# Substitutions in an antibody Fv against a bacterial HMA domain-containing protein

The target is a bacterial HMA domain-containing protein: MKKAVFKILDMHCTACAMNIDFELEDIEGVKQVKTNYAKAQTEVEYNPNLINEEKIIDAIKKAGYTSTPLKSN

The starting Fv, with VH and VL each numbered sequentially: VH: QVQLVQSGAEVKKPGASVKVSCKASGYTFADYFINWVRQAPGQGLEWMGWILAKYGKADYAQKVQGRVTMTADTSTSTAYMDLRSLRSDDTAVYYCARSSVSGDVTGMDVWGQGTTVTVSS VL: DIVMTQTPLSLSVTPGQPASISCKSSQSFDEFLPDSYLYWYLQKPGQPPQLLIYETSNRFSGVPDRFSGSGSGTDFTLKISRVEAEDVGIYYCMQSLASPYTFGQGTKVEIK

The predicted pose of the binder on its target:
């Protein structure tokens, strides 16, 4: 499992954090997701054999948000 | 060779503005943060914010929020820091420094040479 | 803001002897990626800062193996196993856990 943190560049409402979490948590290969509204960051634990950072960014975009990788292991 | 080259020294009066440039070469400019860090005479380092040129997004330290604008011009690979309503305690050397977005070294690995800004009446 | 406190603020070291610099944060780094937020920079006289250690313990390219970083929670350490003349300057820790990113006050290392 791999861990990554994504900066949400256009976070603008408190309900937005839940929408990001809902979009990501159902994706095959995503084990855990937590979006922090105050930090504008999404923490994702995922299986790198099933999904990658680009696909996670795309999923966050489908939830309506622009993101960029910030940290990973 | 990765390089950041900054504009020259500035002398300003209180209340004026200064715009420091930081020209990047040797890498894909849009893919990295450009951080701005200042150092007052005889003092430590103070982070002011970053700009990510790919999306035109910036994050500013609260202390300078409202007085600073960080911009980037991808066509010239140049970042800018515009500091307004200058005070004498804005006297410092201003550095730009790139940092990685992901997957590599995540620290500020390349720094500009610094730009001295002096604010005096 | 997270306050980073360095000790000591000044070190005078005989060449070839070890040095150790402590960096303590006002907030614990018990986070999702706990090693990802602590950095060490060296500012040699008359130069811009340069990256020394990234993400707690990783040496940046070209940094000699006499430099090592460690720590967790609130307590982080930079060690120089054998100080050389080229190591003189001011050492800063920095956190990127929360905006604004903040530096320690600096530790001046000089040769006696």
């Amino acid at each position: 499992m791999k861990k990554a943190v994504f900066k949400i560049l256009d976070m603008h409402c408190t309900a937005c954090a839940m929408n990001i979490d809902f979009e990501l948590e159902d994706i095959e290969g995503v084990k855990q997701v937590k979006t922090n509204y105050a930090k504008a960051q999404t923490e994702v634990e995922y299986n790198p054999n099933l999904i990658n950072e680009e696909k996670i960014i795309d999923a966050i975009k489908k939830a309506g948000y622009t993101s960029t990788p910030l940290k990973s292991n | 060779q990765v390089q950041l080259v900054q504009s020259g020294a500035e002398v300003k009066k209180p209340g004026a503005s200064v715009k420091v440039s930081c020209k990047a070469s040797g890498y894909t400019f849009a893919d990295y943060f450009i951080n701005w860090v200042r150092q007052a005479p005889g003092q430590g380092l103070e982070w002011m914010g970053w700009i990510l040129a790919k999306y035109g997004k910036a994050d500013y330290a609260q202390k300078v929020q409202g007085r600073v604008t960080m911009t980037a011009d991808t066509s010239t690979s140049t970042a800018y820091m515009d500091l307004r309503s200058l005070r004498s305690d804005d006297t410092a050397v201003y550095y730009c420094a790139r940092s990685s977005v992901s997957g590599d070294v995540t620290g500020m690995d390349v720094w500009g040479q610094g730009t001295t800004v002096t604010v005096s009446s | 803001d997270i306050v980073m406190t360095q000790t000591p603020l000044s070190l005078s070291v005989t060449p070839g002897q070890p040095a150790s610099i402590s960096c303590k944060s006002s907030q614990s780094f018990d986070e999702f990626l706990p090693d990802s937020y602590l950095y060490w920079y060296l500012q040699k006289p008359g130069q811009p800062p340069q990256l020394l250690i990234y993400e707690t313990s990783n040496r940046f390219s070209g940094v000699p193996d006499r430099f090592s970083g460690s720590g967790s929670g609130t307590d982080f350490t930079l060690k120089i196993s054998r100080v050389e003349a080229e190591d003189v300057g001011i050492y800063y820790c920095m956190q990127s856990l929360a905006s604004p990113y903040t530096f320690g006050q600096g530790t001046k290392v000089e040769i006696k």

Every structure and outcome here comes from computational prediction and assessment of the modelled interface, not from measurement.

## VL Y37Q

The first candidate, Y37Q in CDR-L1, comes out behind the starting design in the prediction. Glutamine keeps a polar tip but gives up the aromatic ring. Neither Fv is placed reliably on the target, so there are no contacts to explain the difference. The starting design remains the template, the best so far, on which the next candidate is built.

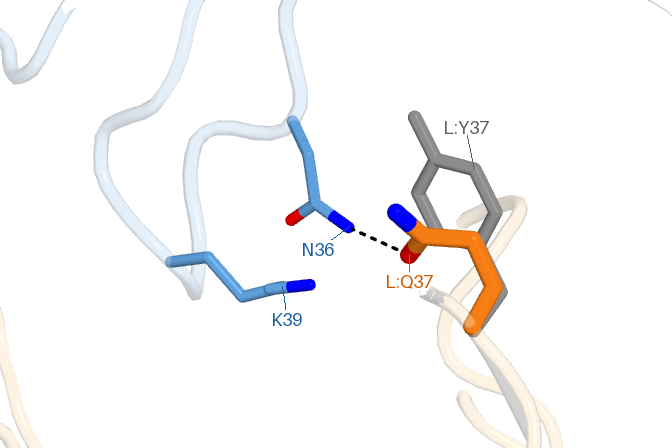
VL Y37Q with the two designs superimposed, showing the old side chain in gray, the new one in orange, and target Asn36 and Lys39 in blue. Only one of the repeated predictions is pictured each time, with dashes for its possible hydrogen bonds; the description keeps to bonds found in a majority of the models.

## VL S96D

S96D in CDR-L3 is predicted to stabilize the complex greatly. With serine the Fv has no dependable binding position, whereas VL Asp96 forms a salt bridge with target Lys71. That charge pair probably supplies the anchor that fixes the Fv's orientation. This candidate becomes the template.

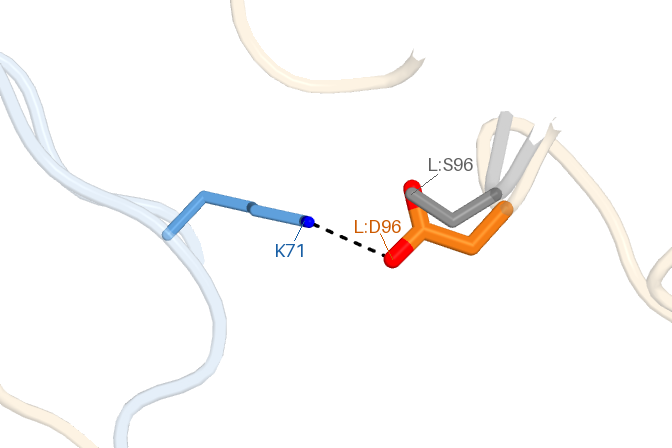
VL S96D beside target Lys71.

## VL F32W

With F32W in CDR-L1, the candidate falls behind in the prediction. VL Phe32 lies against Lys3, Glu43, Val44 and Glu45 on the target's strands, and tryptophan covers the same four residues. The larger ring finds no new partner and may simply fit this surface less well, so phenylalanine stays.

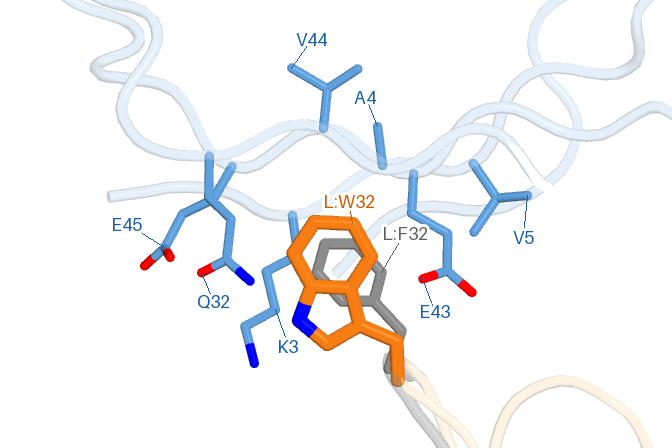
VL F32W among target residues including Lys3, Val5, Glu43, Val44 and Glu45.

## VL L33D

Next door, L33D is predicted to destabilize the complex severely. VL Leu33 nestles among target Lys3, Val5, Lys71, Ser72 and Asn73, bridging the two ends of the target chain. With aspartate, the Fv can no longer be positioned with confidence. The nearby lysines might seem to invite an acid, but their long aliphatic stems probably help make this a site for a nonpolar side chain.

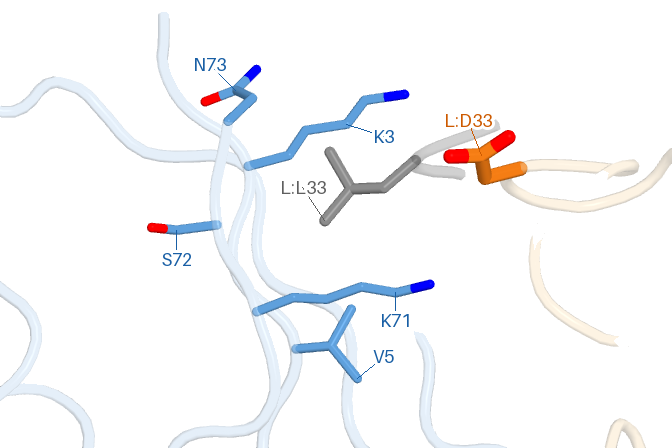
VL L33D with target Lys3, Val5, Lys71, Ser72 and Asn73.

## VH G56D and VH V101Y

Pairing G56D in CDR-H2 with V101Y in CDR-H3 puts the candidate ahead in the prediction, and both enter the template. VH position 56 makes no consistent target contact as either glycine or aspartate. VH Val101 only grazes target Thr68, Pro69 and Leu70, while the tyrosine rests against Pro69 and Leu70, although VH Ser102 loses its own packing on that proline. A ring reaching this nonpolar patch is the likelier source of the gain, but this candidate does not separate the two substitutions.

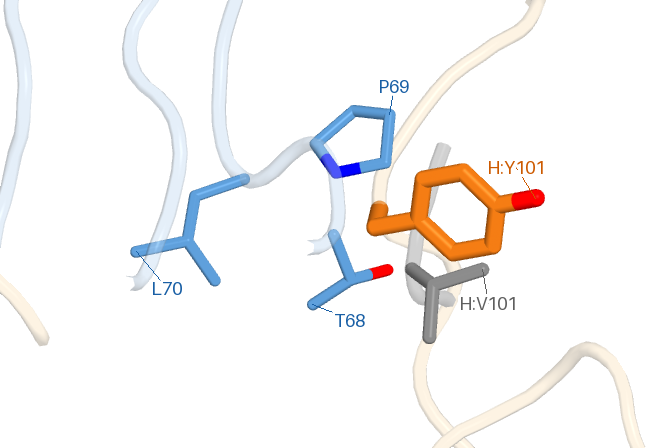
VH V101Y next to target Thr68, Pro69 and Leu70.

## VL F32I and VL Y39W

Two CDR-L1 substitutions, F32I and Y39W, together leave the candidate far behind in the prediction. In the template, VL Phe32 covers target Lys3, Val5 and Glu43 through Glu45, and VL Tyr39 hydrogen-bonds to target Lys71. The candidate has no trustworthy placement. Losing the flat ring at one position, trading a hydroxyl for bulk at the other, or both could be responsible, and neither change is kept.

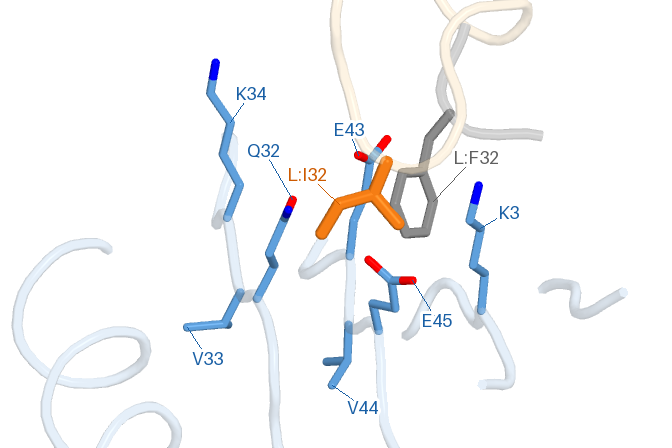
VL F32I with target residues including Lys3, Glu43, Val44 and Glu45.

## VH F33H and VL E31D

Combining F33H in CDR-H1 with E31D in CDR-L1 is predicted to destabilize the complex. VH Phe33 leans on target Leu70, whereas histidine hydrogen-bonds to the backbone of target Pro69. At VL position 31, either acid pairs with target Lys39 and sits near the like charge of target Glu43.

CDR-H2 also rearranges its contacts: VH Trp50 gains target Leu70, VH Leu52 loses target Thr68, and VH Tyr55 moves from target Leu9 and Thr66 to Ile57 and Pro69. With so much changing, the cost cannot be assigned to either substitution. The template stands.

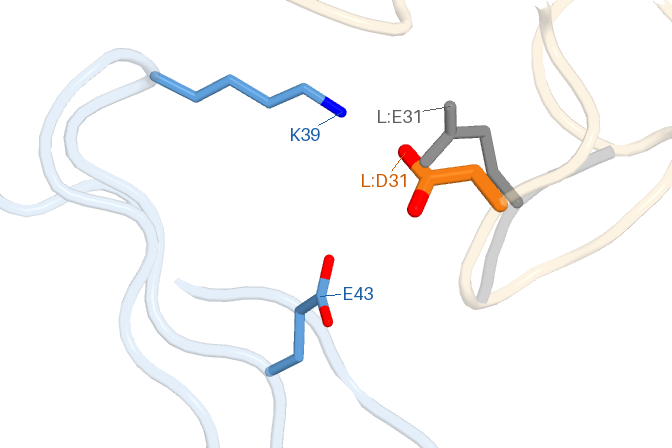
VL E31D with target Lys39 and Glu43.

## VH A58I

A58I in CDR-H2 comes out far behind in the prediction, although neither side chain keeps contact with the target. Elsewhere, VH Lys57 gains a hydrogen bond to the backbone of target Leu9, but VH Phe33 and Leu52 lose their packing on target Leu70 and Thr68, respectively. The effect looks indirect, as if the bulky, branched isoleucine displaces its neighbors.

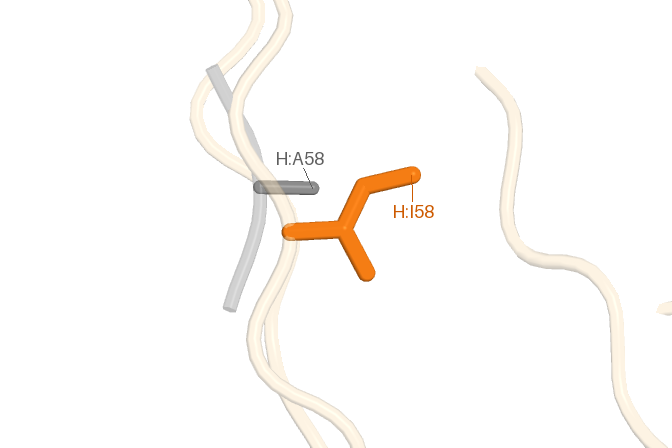
VH A58I, with no target residue near enough to be drawn.

## VH Y55V

A large destabilization is predicted for Y55V in CDR-H2. Both tyrosine and valine sit against target Leu9 and Thr66, so the contact partners alone do not explain it. Valine plausibly covers much less of that surface than the ring does.

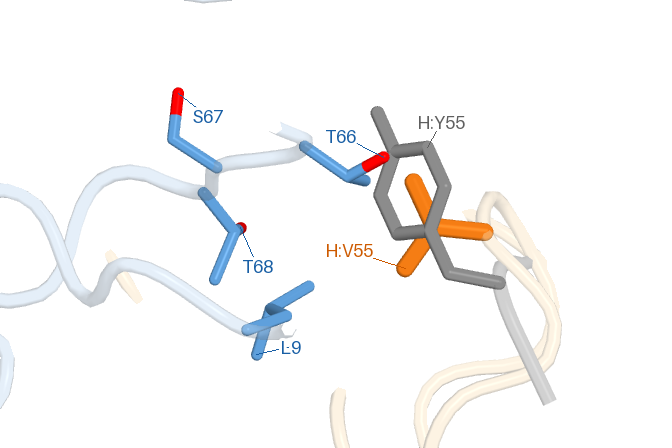
VH Y55V with target Leu9, Thr66, Ser67 and Thr68.

## VH L52F

L52F, also in CDR-H2, finishes about level with the template in the prediction. Either side chain meets target Thr68, and the candidate adds a distant backbone hydrogen bond between VL Phe32 and target Lys3. The position seems to tolerate a larger hydrophobe without profiting from it, and leucine is retained.

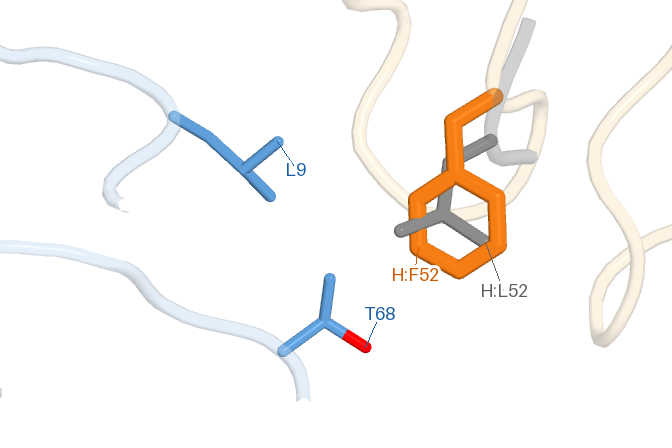
VH L52F near target Leu9 and Thr68.

## VL L33S

The CDR-L1 substitution L33S drops the candidate far behind in the prediction. In the current template VL Leu33 contacts target Lys3, Lys71, Ser72 and Asn73, while serine leaves the Fv's placement uncertain. Because a neutral polar residue fares as poorly as aspartate, lost hydrophobic bulk is a better explanation than charge alone.

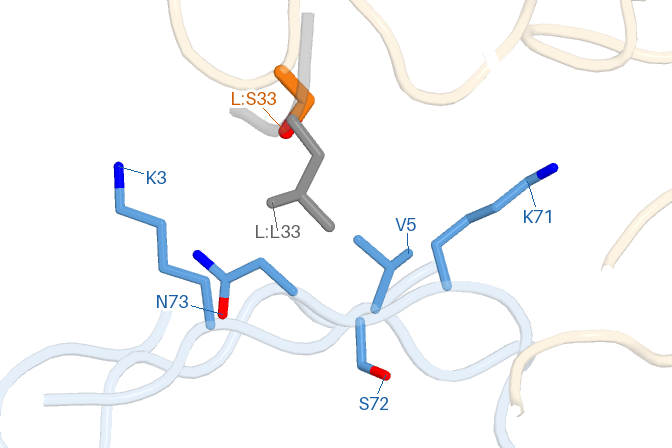
VL L33S with the two designs superimposed, alongside target Lys3, Val5, Lys71, Ser72 and Asn73.

## VH S102D

In CDR-H3, S102D is predicted to destabilize the complex. VH Ser102 makes only glancing contact with target Glu53 and Pro69. Aspartate brings a negative charge close to that glutamate, and repulsion is the likely penalty. Serine stays.

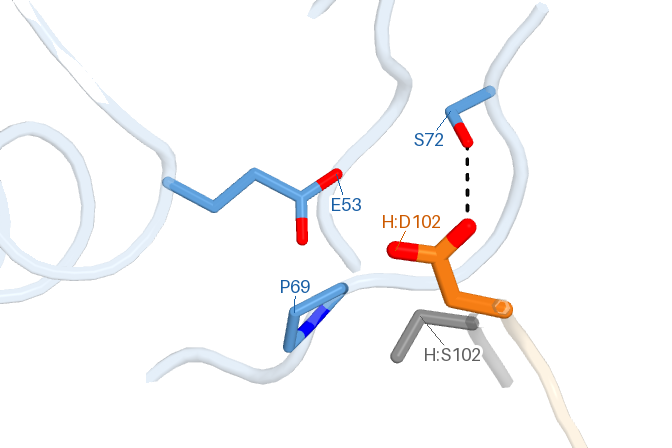
VH S102D with target Glu53, Pro69 and Ser72.

## VH K57G

K57G in CDR-H2 comes out ahead in the prediction and is carried forward. VH Lys57 lies against target Leu9, which glycine hardly reaches. Meanwhile VH Trp50 picks up target Leu70, VH Tyr55 exchanges target Leu9 and Thr66 for Ile57 and Thr68, and VH Leu52 lets go of that threonine. Removing the side chain, or freeing the backbone, may let the loop seat its aromatic rings better.

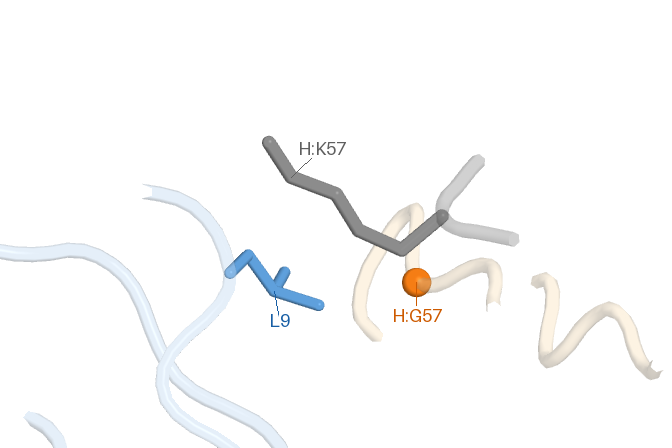
VH K57G with the two designs superimposed, beside target Leu9.

## VH Y101L

Y101L in CDR-H3 is predicted to be strongly destabilizing. VH Tyr101 rests on target Pro69 and Leu70 and shares a main-chain hydrogen bond with target Ser72, whereas leucine merely brushes target Thr68, Pro69 and Leu70.

The losses spread to the packing of VH Trp50 on target Leu70, the salt bridge from VH Asp59 to target Lys7, and the backbone hydrogen bond between VL Phe32 and target Lys3, though VL Leu33 gains contact with target Ser72. Since valine also makes only light contact here, the ring's reach probably matters. Tyrosine stays.

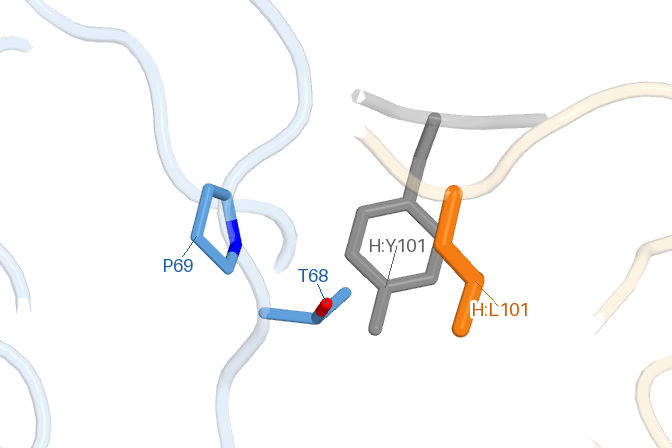
VH Y101L with the two designs superimposed, near target Thr68 and Pro69.

## VL L97D

With L97D in CDR-L3, the candidate moves ahead in the prediction and becomes the template. VL Leu97 scarcely meets target Lys39 and Gln41, but aspartate makes both a salt bridge and a backbone hydrogen bond with that lysine. Turning a nearly idle hydrophobe into a charge partner probably explains the gain. VL Leu33 also regains target Val5, and VL Asp30 replaces VL Glu31 as the acid close to target Glu43.

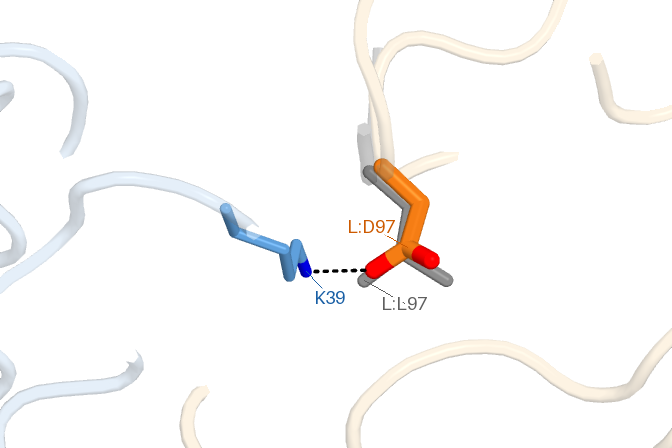
VL L97D beside target Lys39.

## The final design

The best design overall carries VH G56D, K57G and V101Y with VL S96D and L97D. It comes out far ahead of the start in the prediction, with a confidently modelled interface.

Its sequence is: VH: QVQLVQSGAEVKKPGASVKVSCKASGYTFADYFINWVRQAPGQGLEWMGWILAKYDGADYAQKVQGRVTMTADTSTSTAYMDLRSLRSDDTAVYYCARSSYSGDVTGMDVWGQGTTVTVSS VL: DIVMTQTPLSLSVTPGQPASISCKSSQSFDEFLPDSYLYWYLQKPGQPPQLLIYETSNRFSGVPDRFSGSGSGTDFTLKISRVEAEDVGIYYCMQDDASPYTFGQGTKVEIK

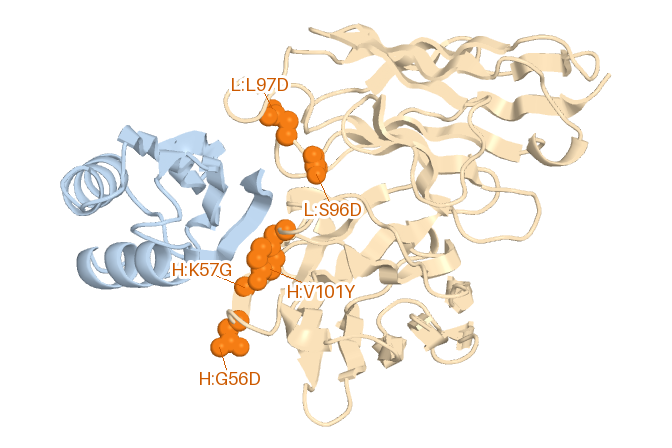
The whole final complex, with the target in pale blue, the Fv in pale orange, and side chains that differ from the start as orange spheres.

## What this target wants from a binder

The predictions favor acids that can pair directly with target lysines: VL Asp96 with Lys71, VL Asp97 with Lys39, and VH Asp59 with Lys7. Target Lys71 appears central, since VL Ser36, Tyr37 and Tyr39 also gather around it.

They also favor aromatic rings over the target's Thr68 to Leu70 stretch, supplied by VH Phe33, Trp50, Tyr55 and Tyr101, with VH Tyr55 also reaching target Glu54 and Ile57. In CDR-L1, phenylalanine is preferred at VL position 32 and hydrophobic leucine at 33, both against target Lys3 and Val5. Small residues suit VH positions 57 and 58, apparently by letting their neighbors pack.

The changes the predictions disfavor are small polar or acidic residues at VL position 33, tryptophan at VL 32, aliphatic replacements for VH Tyr55 or Tyr101, branched bulk at VH 58, and an acid at VH 102, where it faces target Glu53.